The binder covered a patch made mostly of two helices, with a short stretch of strand and loop alongside, where acidic and polar side chains lay among a few hydrophobic ones. This surface belonged to an alpha/beta fold hydrolase from Lactobacillus, possibly just one domain of it, and the binder was a nanobody. Every structure and binding effect described here was computed, and none was measured.

Target sequence: MLFETSDNIKINYKLTGKGKTIVLVNGFGAYQEIWSAQVSFLNNLGYQVLTYDHRNMGKSQRTEKGHNIVRLTQDLEELISFLKIKQATFMGHSMGASIIFCLIKKMANCS

Starting nanobody: EVQLVESGGGVVQPGGSLRLSCVASRIDDDLDFVAWYRQTPGNQRDWLATIINGRTPYYADSVKGRFTVSRDNAKNTVYLQMNSLRPEDTALYYCRDLLRKYWGQGTLVTVSS

In silico complex, binder last:
Amino acid sequence: MLFETSDNIKINYKLTGKGKTIVLVNGFGAYQEIWSAQVSFLNNLGYQVLTYDHRNMGKSQRTEKGHNIVRLTQDLEELISFLKIKQATFMGHSMGASIIFCLIKKMANCS
Amino acid sequence: EVQLVESGGGVVQPGGSLRLSCVASRIDDDLDFVAWYRQTPGNQRDWLATIINGRTPYYADSVKGRFTVSRDNAKNTVYLQMNSLRPEDTALYYCRDLLRKYWGQGTLVTVSS
Repeated sequence: MLFETSDNIKINYKLTGKGKTIVLVNGFGAYQEIWSAQVSFLNNLGYQVLTYDHRNMGKSQRTEKGHNIVRLTQDLEELISFLKIKQATFMGHSMGASIIFCLIKKMANCS
Repeated sequence: EVQLVESGGGVVQPGGSLRLSCVASRIDDDLDFVAWYRQTPGNQRDWLATIINGRTPYYADSVKGRFTVSRDNAKNTVYLQMNSLRPEDTALYYCRDLLRKYWGQGTLVTVSS
């Protein structure tokens, strides 16, 4: 499925399962299918799982715009707000962990 | 059908300030996920700023430090405070509800001596 960011970049995402939401955030150069076994496992445990491809990666739109942690964090926050996800557990590695920390910092500073 | 209304545009000198407002025409449309854009003739609309969940702001590099996006929850209004305006900021300014994909009609800002 596709979501269009505020700067008009199409992000490919998958939302599967039901229950509490877990968001899996890719590292640099990875794509959401790397999580396929984890998604199946978590769905079977009764979790809803969100995966997505970063801009310029996987099935998301190719672009030269926004190759920085702040924009990648914004893309994630825009996506979860578009999907009306109010609470989620975030899991990530490498660059994905950096995005998650940036998101937490941004949300804490605005509350 | 008009879903969003921008206001606050006008003529201002370089270095001046303006505050733009964006309101929903429907009272039950919360403006939780809103972005501001500007457009000059012959060009695409350029993204400027986004406010997410009525509280988390993000800015394009071209306006960071000069423009501030905010939401007044009591009035269900999103603002764009524009400071240190330059002639290159002259454009038609739009707000967009990113959840419902609505555009406003635009408000003109002219920065001229």

Residues are numbered sequentially along each chain, not by an antibody scheme. All swaps were in the nanobody, and each variant was compared with the parent sequence, meaning the best design up to that point.

The first variant was F33A+T56N. Phe33 in CDR1 had rested on the target's Glu78, Ser81 and Phe82, while Thr56 in CDR2 had hydrogen-bonded to its Glu77 and touched Cys110. The pair was predicted to strengthen binding and became the parent sequence. Ala33 only grazed the target's Ser81, and Asn56 lay against its Lys106 and Asn109. The binder's Asn53 lost a hydrogen bond, but Arg55 gained a salt bridge to the target's Glu77 and the Pro57 backbone bonded to Lys106. A resettled CDR2 may explain the gain, though neither swap could be credited alone.

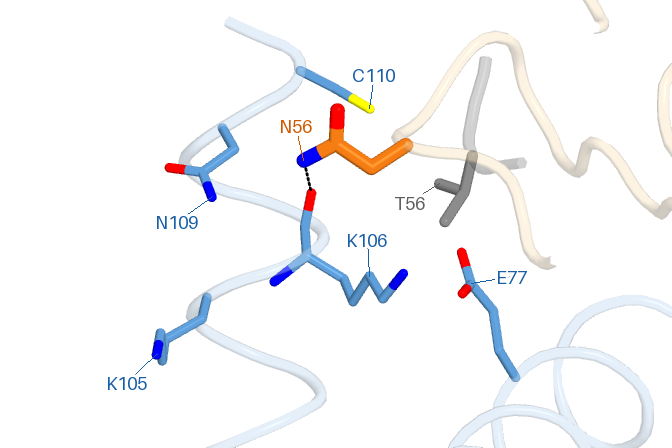
T56N near the target's Glu77, Lys106 and Asn109, with the old side chain gray, the new one orange and target residues blue. Only one of the repeated predictions is pictured each time, with dashes for its possible hydrogen bonds; the text follows the consensus of the predictions, so the two can differ.

G54Y+Y58R+L99Y altered CDR2 and CDR3. Gly54 had skimmed the target's Cys110, and Leu99 had leaned on its Ser81 and Phe82. Tyr58 had lain across the target's Val70, Gln74 and Lys106 while hydrogen-bonding to Glu77. The combination was expected to hurt badly, and no reliable complex emerged. Trading a broad ring for a flexible cation beside a lysine was one plausible cause.

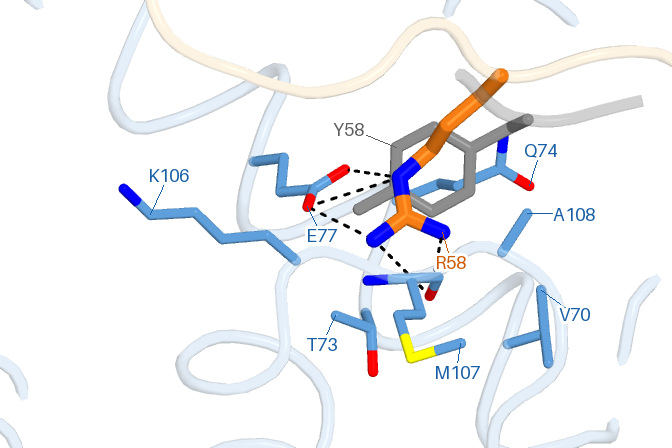
Y58R among the target's Val70, Gln74, Glu77 and Lys106.

L99N changed only the leucine resting on the target's Ser81 and Phe82. It was computed to be favorable and was carried forward. Asn99 hydrogen-bonded to the Ser81 side chain and to the backbone of both residues. The binder's Leu98 also settled onto the target's Glu78, although Arg55 lost its salt bridge. Backbone groups near a helix end often lack partners, and a small amide probably satisfied them as leucine could not.

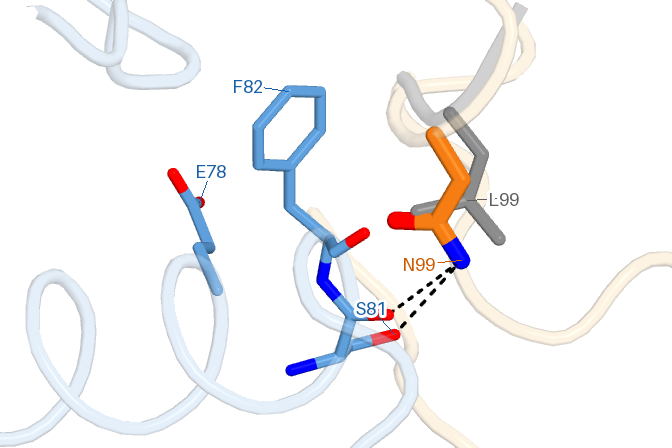
L99N beside the target's Glu78, Ser81 and Phe82.

In R55N+N99D+K101E, the swaps replaced Arg55, which touched the target's Cys110, the newly bonded Asn99, and Lys101, which bonded to the target's Glu4 backbone and contacted Phe82. This variant was predicted to bind much more weakly and could not be placed with confidence. Two added carboxylates may have been repelled by the target's Glu4 and Glu78.

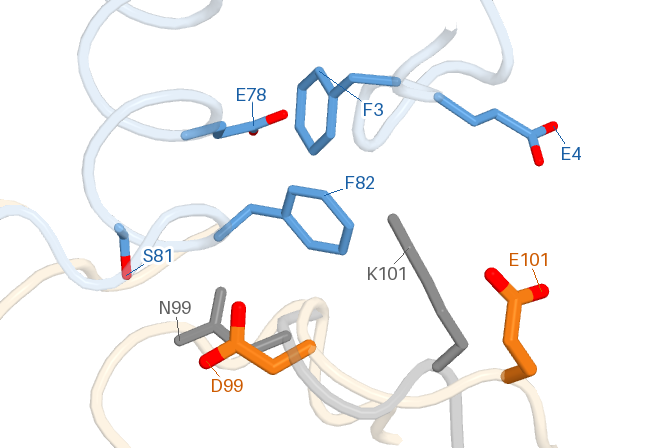
N99D and K101E overlaid on the parent's pose, near the target's Glu4, Glu78 and Ser81.

A33R+I52F+Y58N replaced the lightly touching Ala33, the broadly packed Tyr58, and Ile52, which sat on the target's Glu77 and Glu78. By the score it was far inferior, with no dependable binding position. Crowding at 33 or 52 could have been responsible, as could the missing ring at 58.

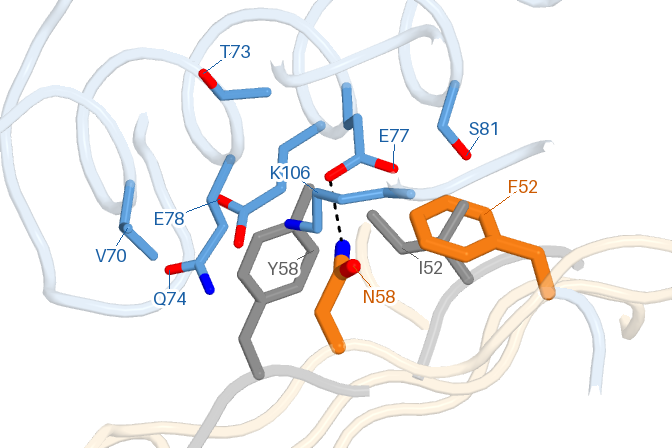
Y58N and I52F facing the target's Val70, Gln74, Glu77 and Glu78.

R96N shortened a CDR3 arginine that only brushed the target's Asn8. The swap was predicted to weaken binding sharply, leaving the complex unresolved. So faint a contact did not explain this. Arg96 may instead have supported its own loop, or supplied useful positive charge near an acidic surface.

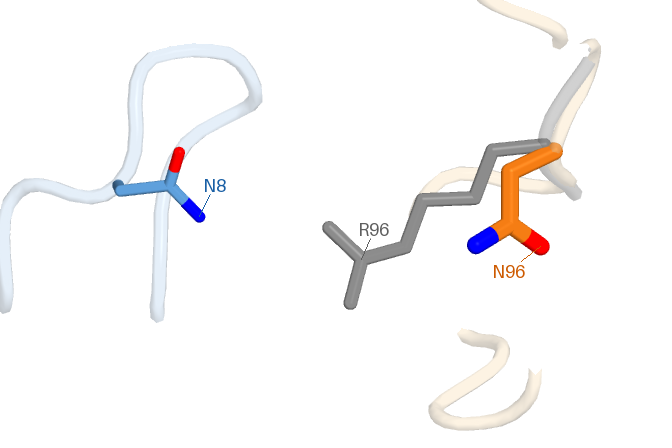
R96N overlaid on the parent's pose, near the target's Asn8.

D32N+T50I+Y58F removed a charge and two hydroxyls. Asp32 had formed a salt bridge with the target's Lys86, and Thr50 and Tyr58 had hydrogen-bonded to its Gln74 and Glu77, respectively. The set was computed to be highly unfavorable and gave no trustworthy arrangement. Modest changes in shape had probably cost several polar links at once.

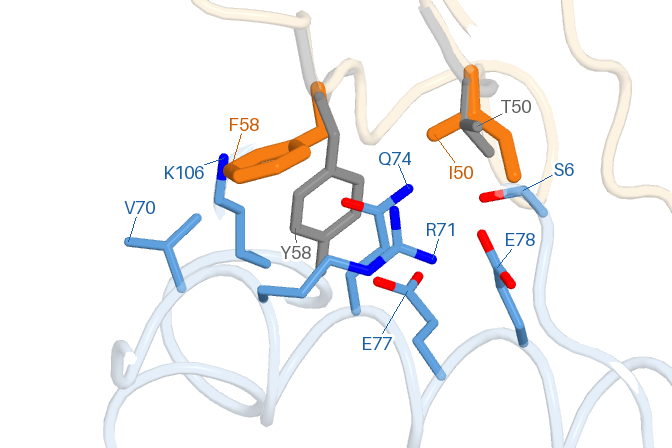
Y58F and T50I overlaid on the parent's pose, near the target's Gln74 and Glu77.

I52R+N99D put charges in place of the isoleucine over the target's Glu77 and Glu78 and the asparagine bonded to its Ser81 and Phe82. Much weaker binding was predicted, without a credible complex. Aspartate resembles asparagine but cannot donate a hydrogen bond to a backbone carbonyl, which may have mattered, as may the length of Arg52.

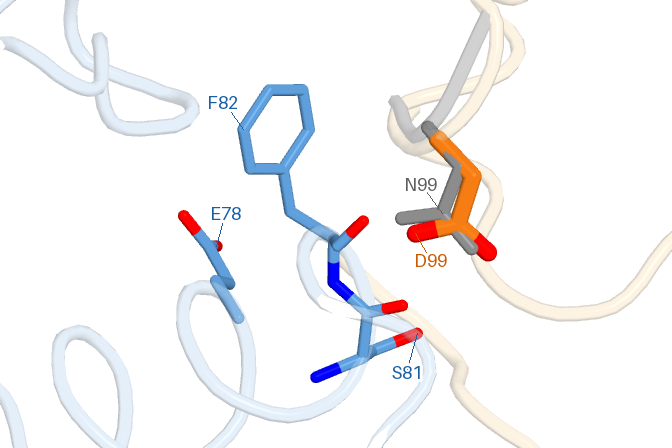
N99D overlaid on the parent's pose, beside the target's Glu78, Ser81 and Phe82.

I52Y+N56S+L98I again changed Ile52, along with Asn56, which lay on the target's Lys106 and Asn109, and Leu98, which lay on its Ser6 and Glu78. These swaps were expected to hurt severely, and the nanobody found no convincing placement. Each reshaped a packing side chain, so any of them might have spoiled the fit.

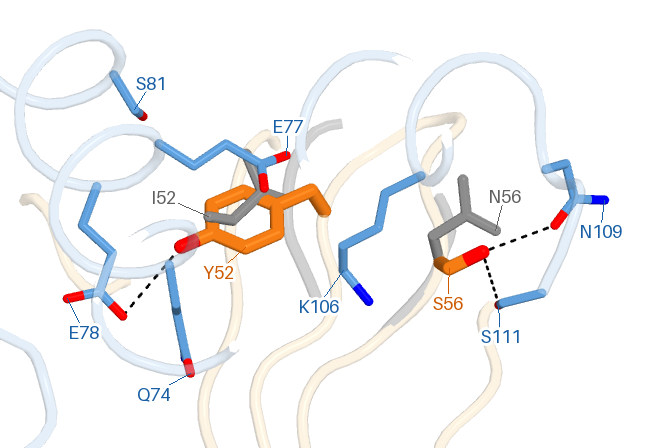
N56S and I52Y near the target's Glu77, Glu78, Lys106 and Asn109.

A33M+N56G+R96S combined swaps at two marginal contacts, Ala33 and Arg96, with removal of the side chain lying on the target's Lys106 and Asn109. It was markedly inferior by the score. Met33 reached the target's Glu78, Ser81 and Phe82, but Gly56 scarcely touched the target and Ser96 made no lasting contact. The binder's Asn99 lost two hydrogen bonds and Leu98 left the target's Glu78. New contacts from the binder's Trp47 and Thr50 apparently could not offset a loosened CDR3 and an emptied position 56.

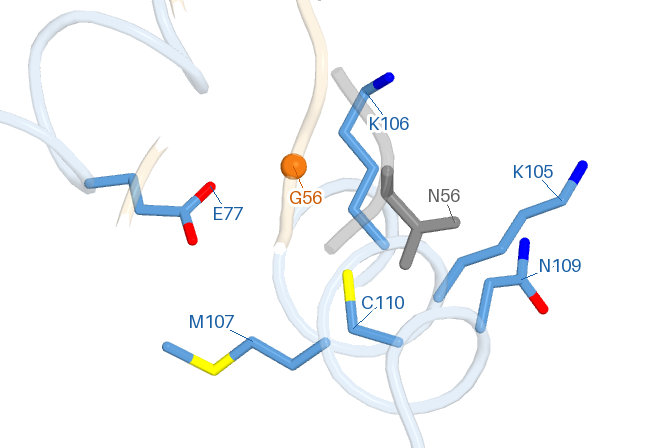
N56G near the target's Glu77, Lys106 and Cys110.

I52K+N99H exchanged the isoleucine on the target's Glu77 and Glu78 for lysine, and the amide at its Ser81 and Phe82 for an imidazole. Binding was predicted to weaken greatly, and the docking was uncertain. Charge complementarity alone was seemingly not enough, perhaps because lysine packed poorly or histidine could not match asparagine's geometry.

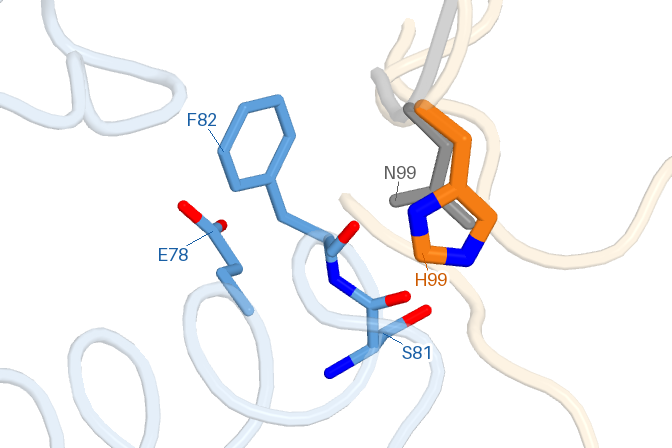
N99H overlaid on the parent's pose, beside the target's Ser81 and Phe82.

R96N+N99K+K101G changed three CDR3 residues, which had been near the target's Asn8, Ser81 and Glu4, respectively. The result was computed to be very unfavorable, with no well-defined complex. R96N had already been damaging alone, so little could be learned about the other two swaps.

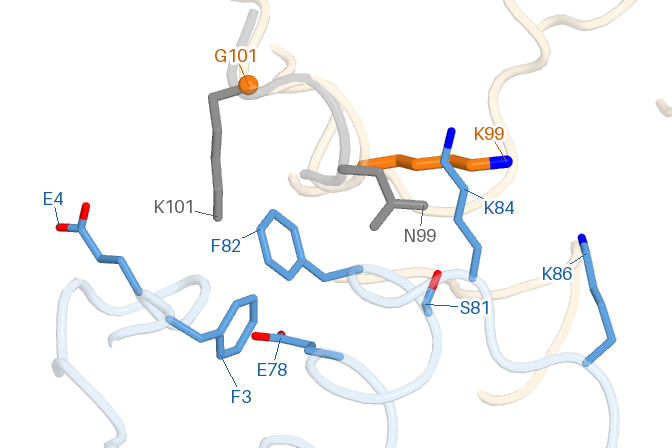
N99K and K101G overlaid on the parent's pose, near the target's Glu4, Ser81 and Phe82.

T50Y+R96Y+K101M replaced Thr50, bonded to the target's Gln74, as well as Arg96 near its Asn8 and Lys101 at its Glu4. The variant was predicted to bind far more weakly and lacked a reliable orientation. Tyrosine may have been too large for position 50, and CDR3 had also lost two positive charges.

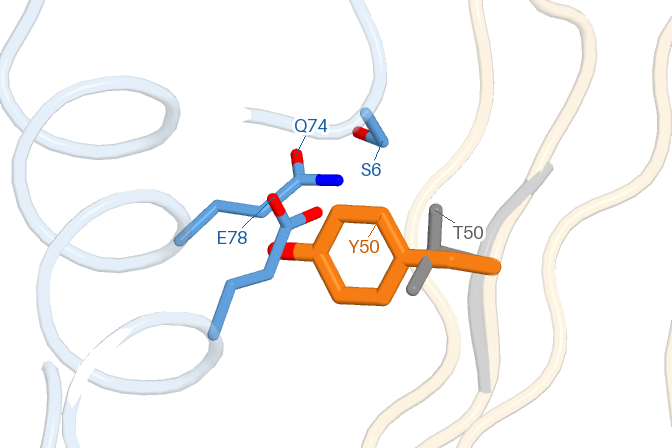
T50Y overlaid on the parent's pose, near the target's Ser6, Gln74 and Glu78.

T50S+Y58V trimmed two residues that both contacted the target's Gln74. The pair was expected to hurt a great deal, and no firm binding position appeared. Serine kept a hydroxyl, whereas valine could neither span the target's Val70 and Lys106 nor bond to its Glu77, making Y58V the likelier cause.

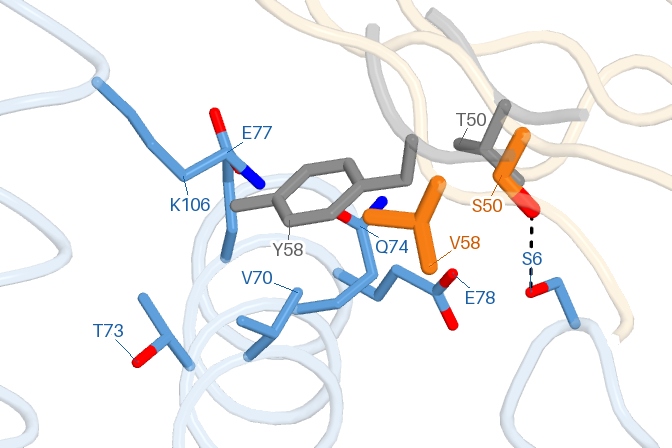
Y58V and T50S near the target's Val70, Gln74, Glu77 and Lys106.

N56S changed just the asparagine against the target's Lys106 and Asn109. It was far inferior by the score and yielded no dependable complex. Serine was perhaps too small to fill a site that had accepted threonine and asparagine. This swap could also have accounted for the earlier result with I52Y+N56S+L98I.

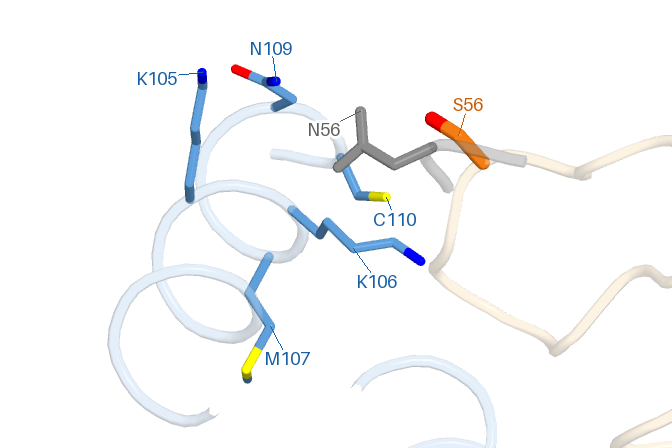
N56S beside the target's Lys106, Asn109 and Cys110.

I52L+R55F+Y58F altered the CDR2 residues touching the target's Glu77 and Glu78, its Cys110, and its Val70 to Lys106 surface, respectively. A steep weakening of binding was predicted, with the placement left in doubt. The loop had lost both a positive charge and a hydroxyl near the target's Glu77, which probably suited that carboxylate poorly.

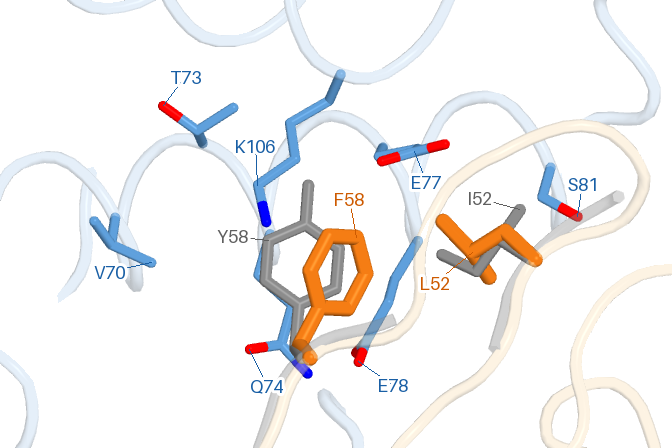
Y58F and I52L overlaid on the parent's pose, near the target's Gln74, Glu77 and Glu78.

N56T+P57R+K101R replaced Asn56 on the target's Lys106 and Asn109, Pro57, now barely reaching that lysine, and Lys101 at the target's Glu4 and Phe82. It was predicted to bind more tightly and became the parent sequence. The restored Thr56 hydrogen-bonded to the target's Glu77 while packing on it and Lys106, and the Arg57 backbone bonded to Lys106. Arg101 kept the backbone bond to the target's Glu4 and added packing and a salt bridge there. Firmer anchoring of both loops probably helped, though the individual contributions were not separated.

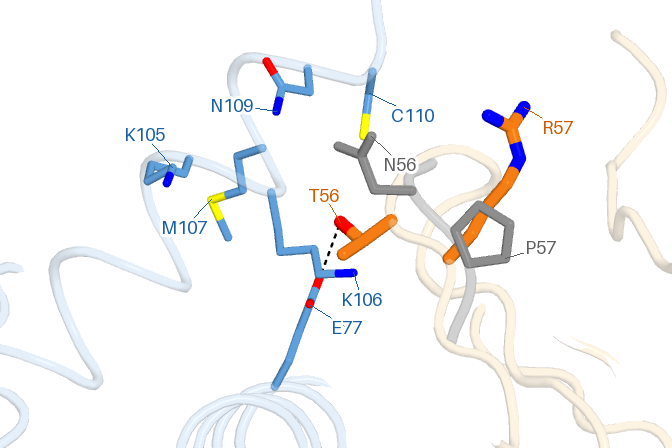
N56T and P57R near the target's Glu77, Lys106 and Cys110.

That design was the best overall. It differed from the start by F33A+P57R+L99N+K101R and was predicted to bind far more tightly, through a confidently modelled interface.

Final nanobody: EVQLVESGGGVVQPGGSLRLSCVASRIDDDLDAVAWYRQTPGNQRDWLATIINGRTRYYADSVKGRFTVSRDNAKNTVYLQMNSLRPEDTALYYCRDLNRRYWGQGTLVTVSS

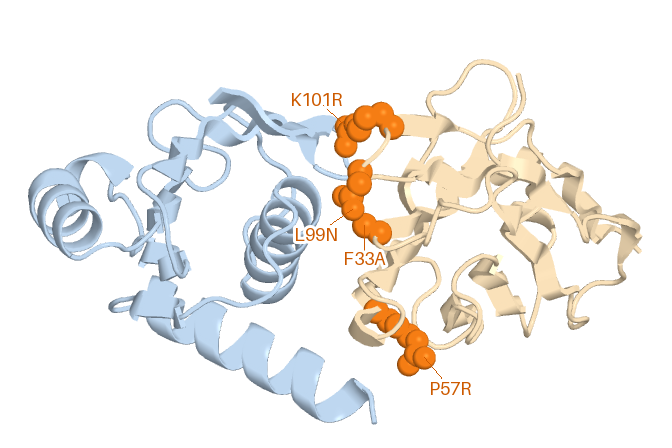
The final complex, with the target pale blue, the binder pale orange and side chains that differ from the start as orange spheres.

For this target, the predictions favored a CDR2 fitted closely around its Gln74, Glu77, Glu78 and Lys106. That meant a small hydroxyl-bearing side chain at binder position 50, a compact branched hydrophobe at 52, threonine or asparagine at 56, and tyrosine at 58 for both ring and hydroxyl. In CDR3, they favored leucine at 98, a neutral amide at 99 for the target's Ser81 and Phe82, and a long cation at 101 for its Glu4. The framework's Tyr37 and Trp47, never varied, contacted the target's Ser6 and Gln74.

The clearest changes to avoid were serine at 56 and asparagine in place of Arg96, despite that arginine's slight contact. Acidic swaps in CDR3 and replacements at 50, 52 or 58 also fared poorly in the predictions, but only in combinations, so those cautions were less certain.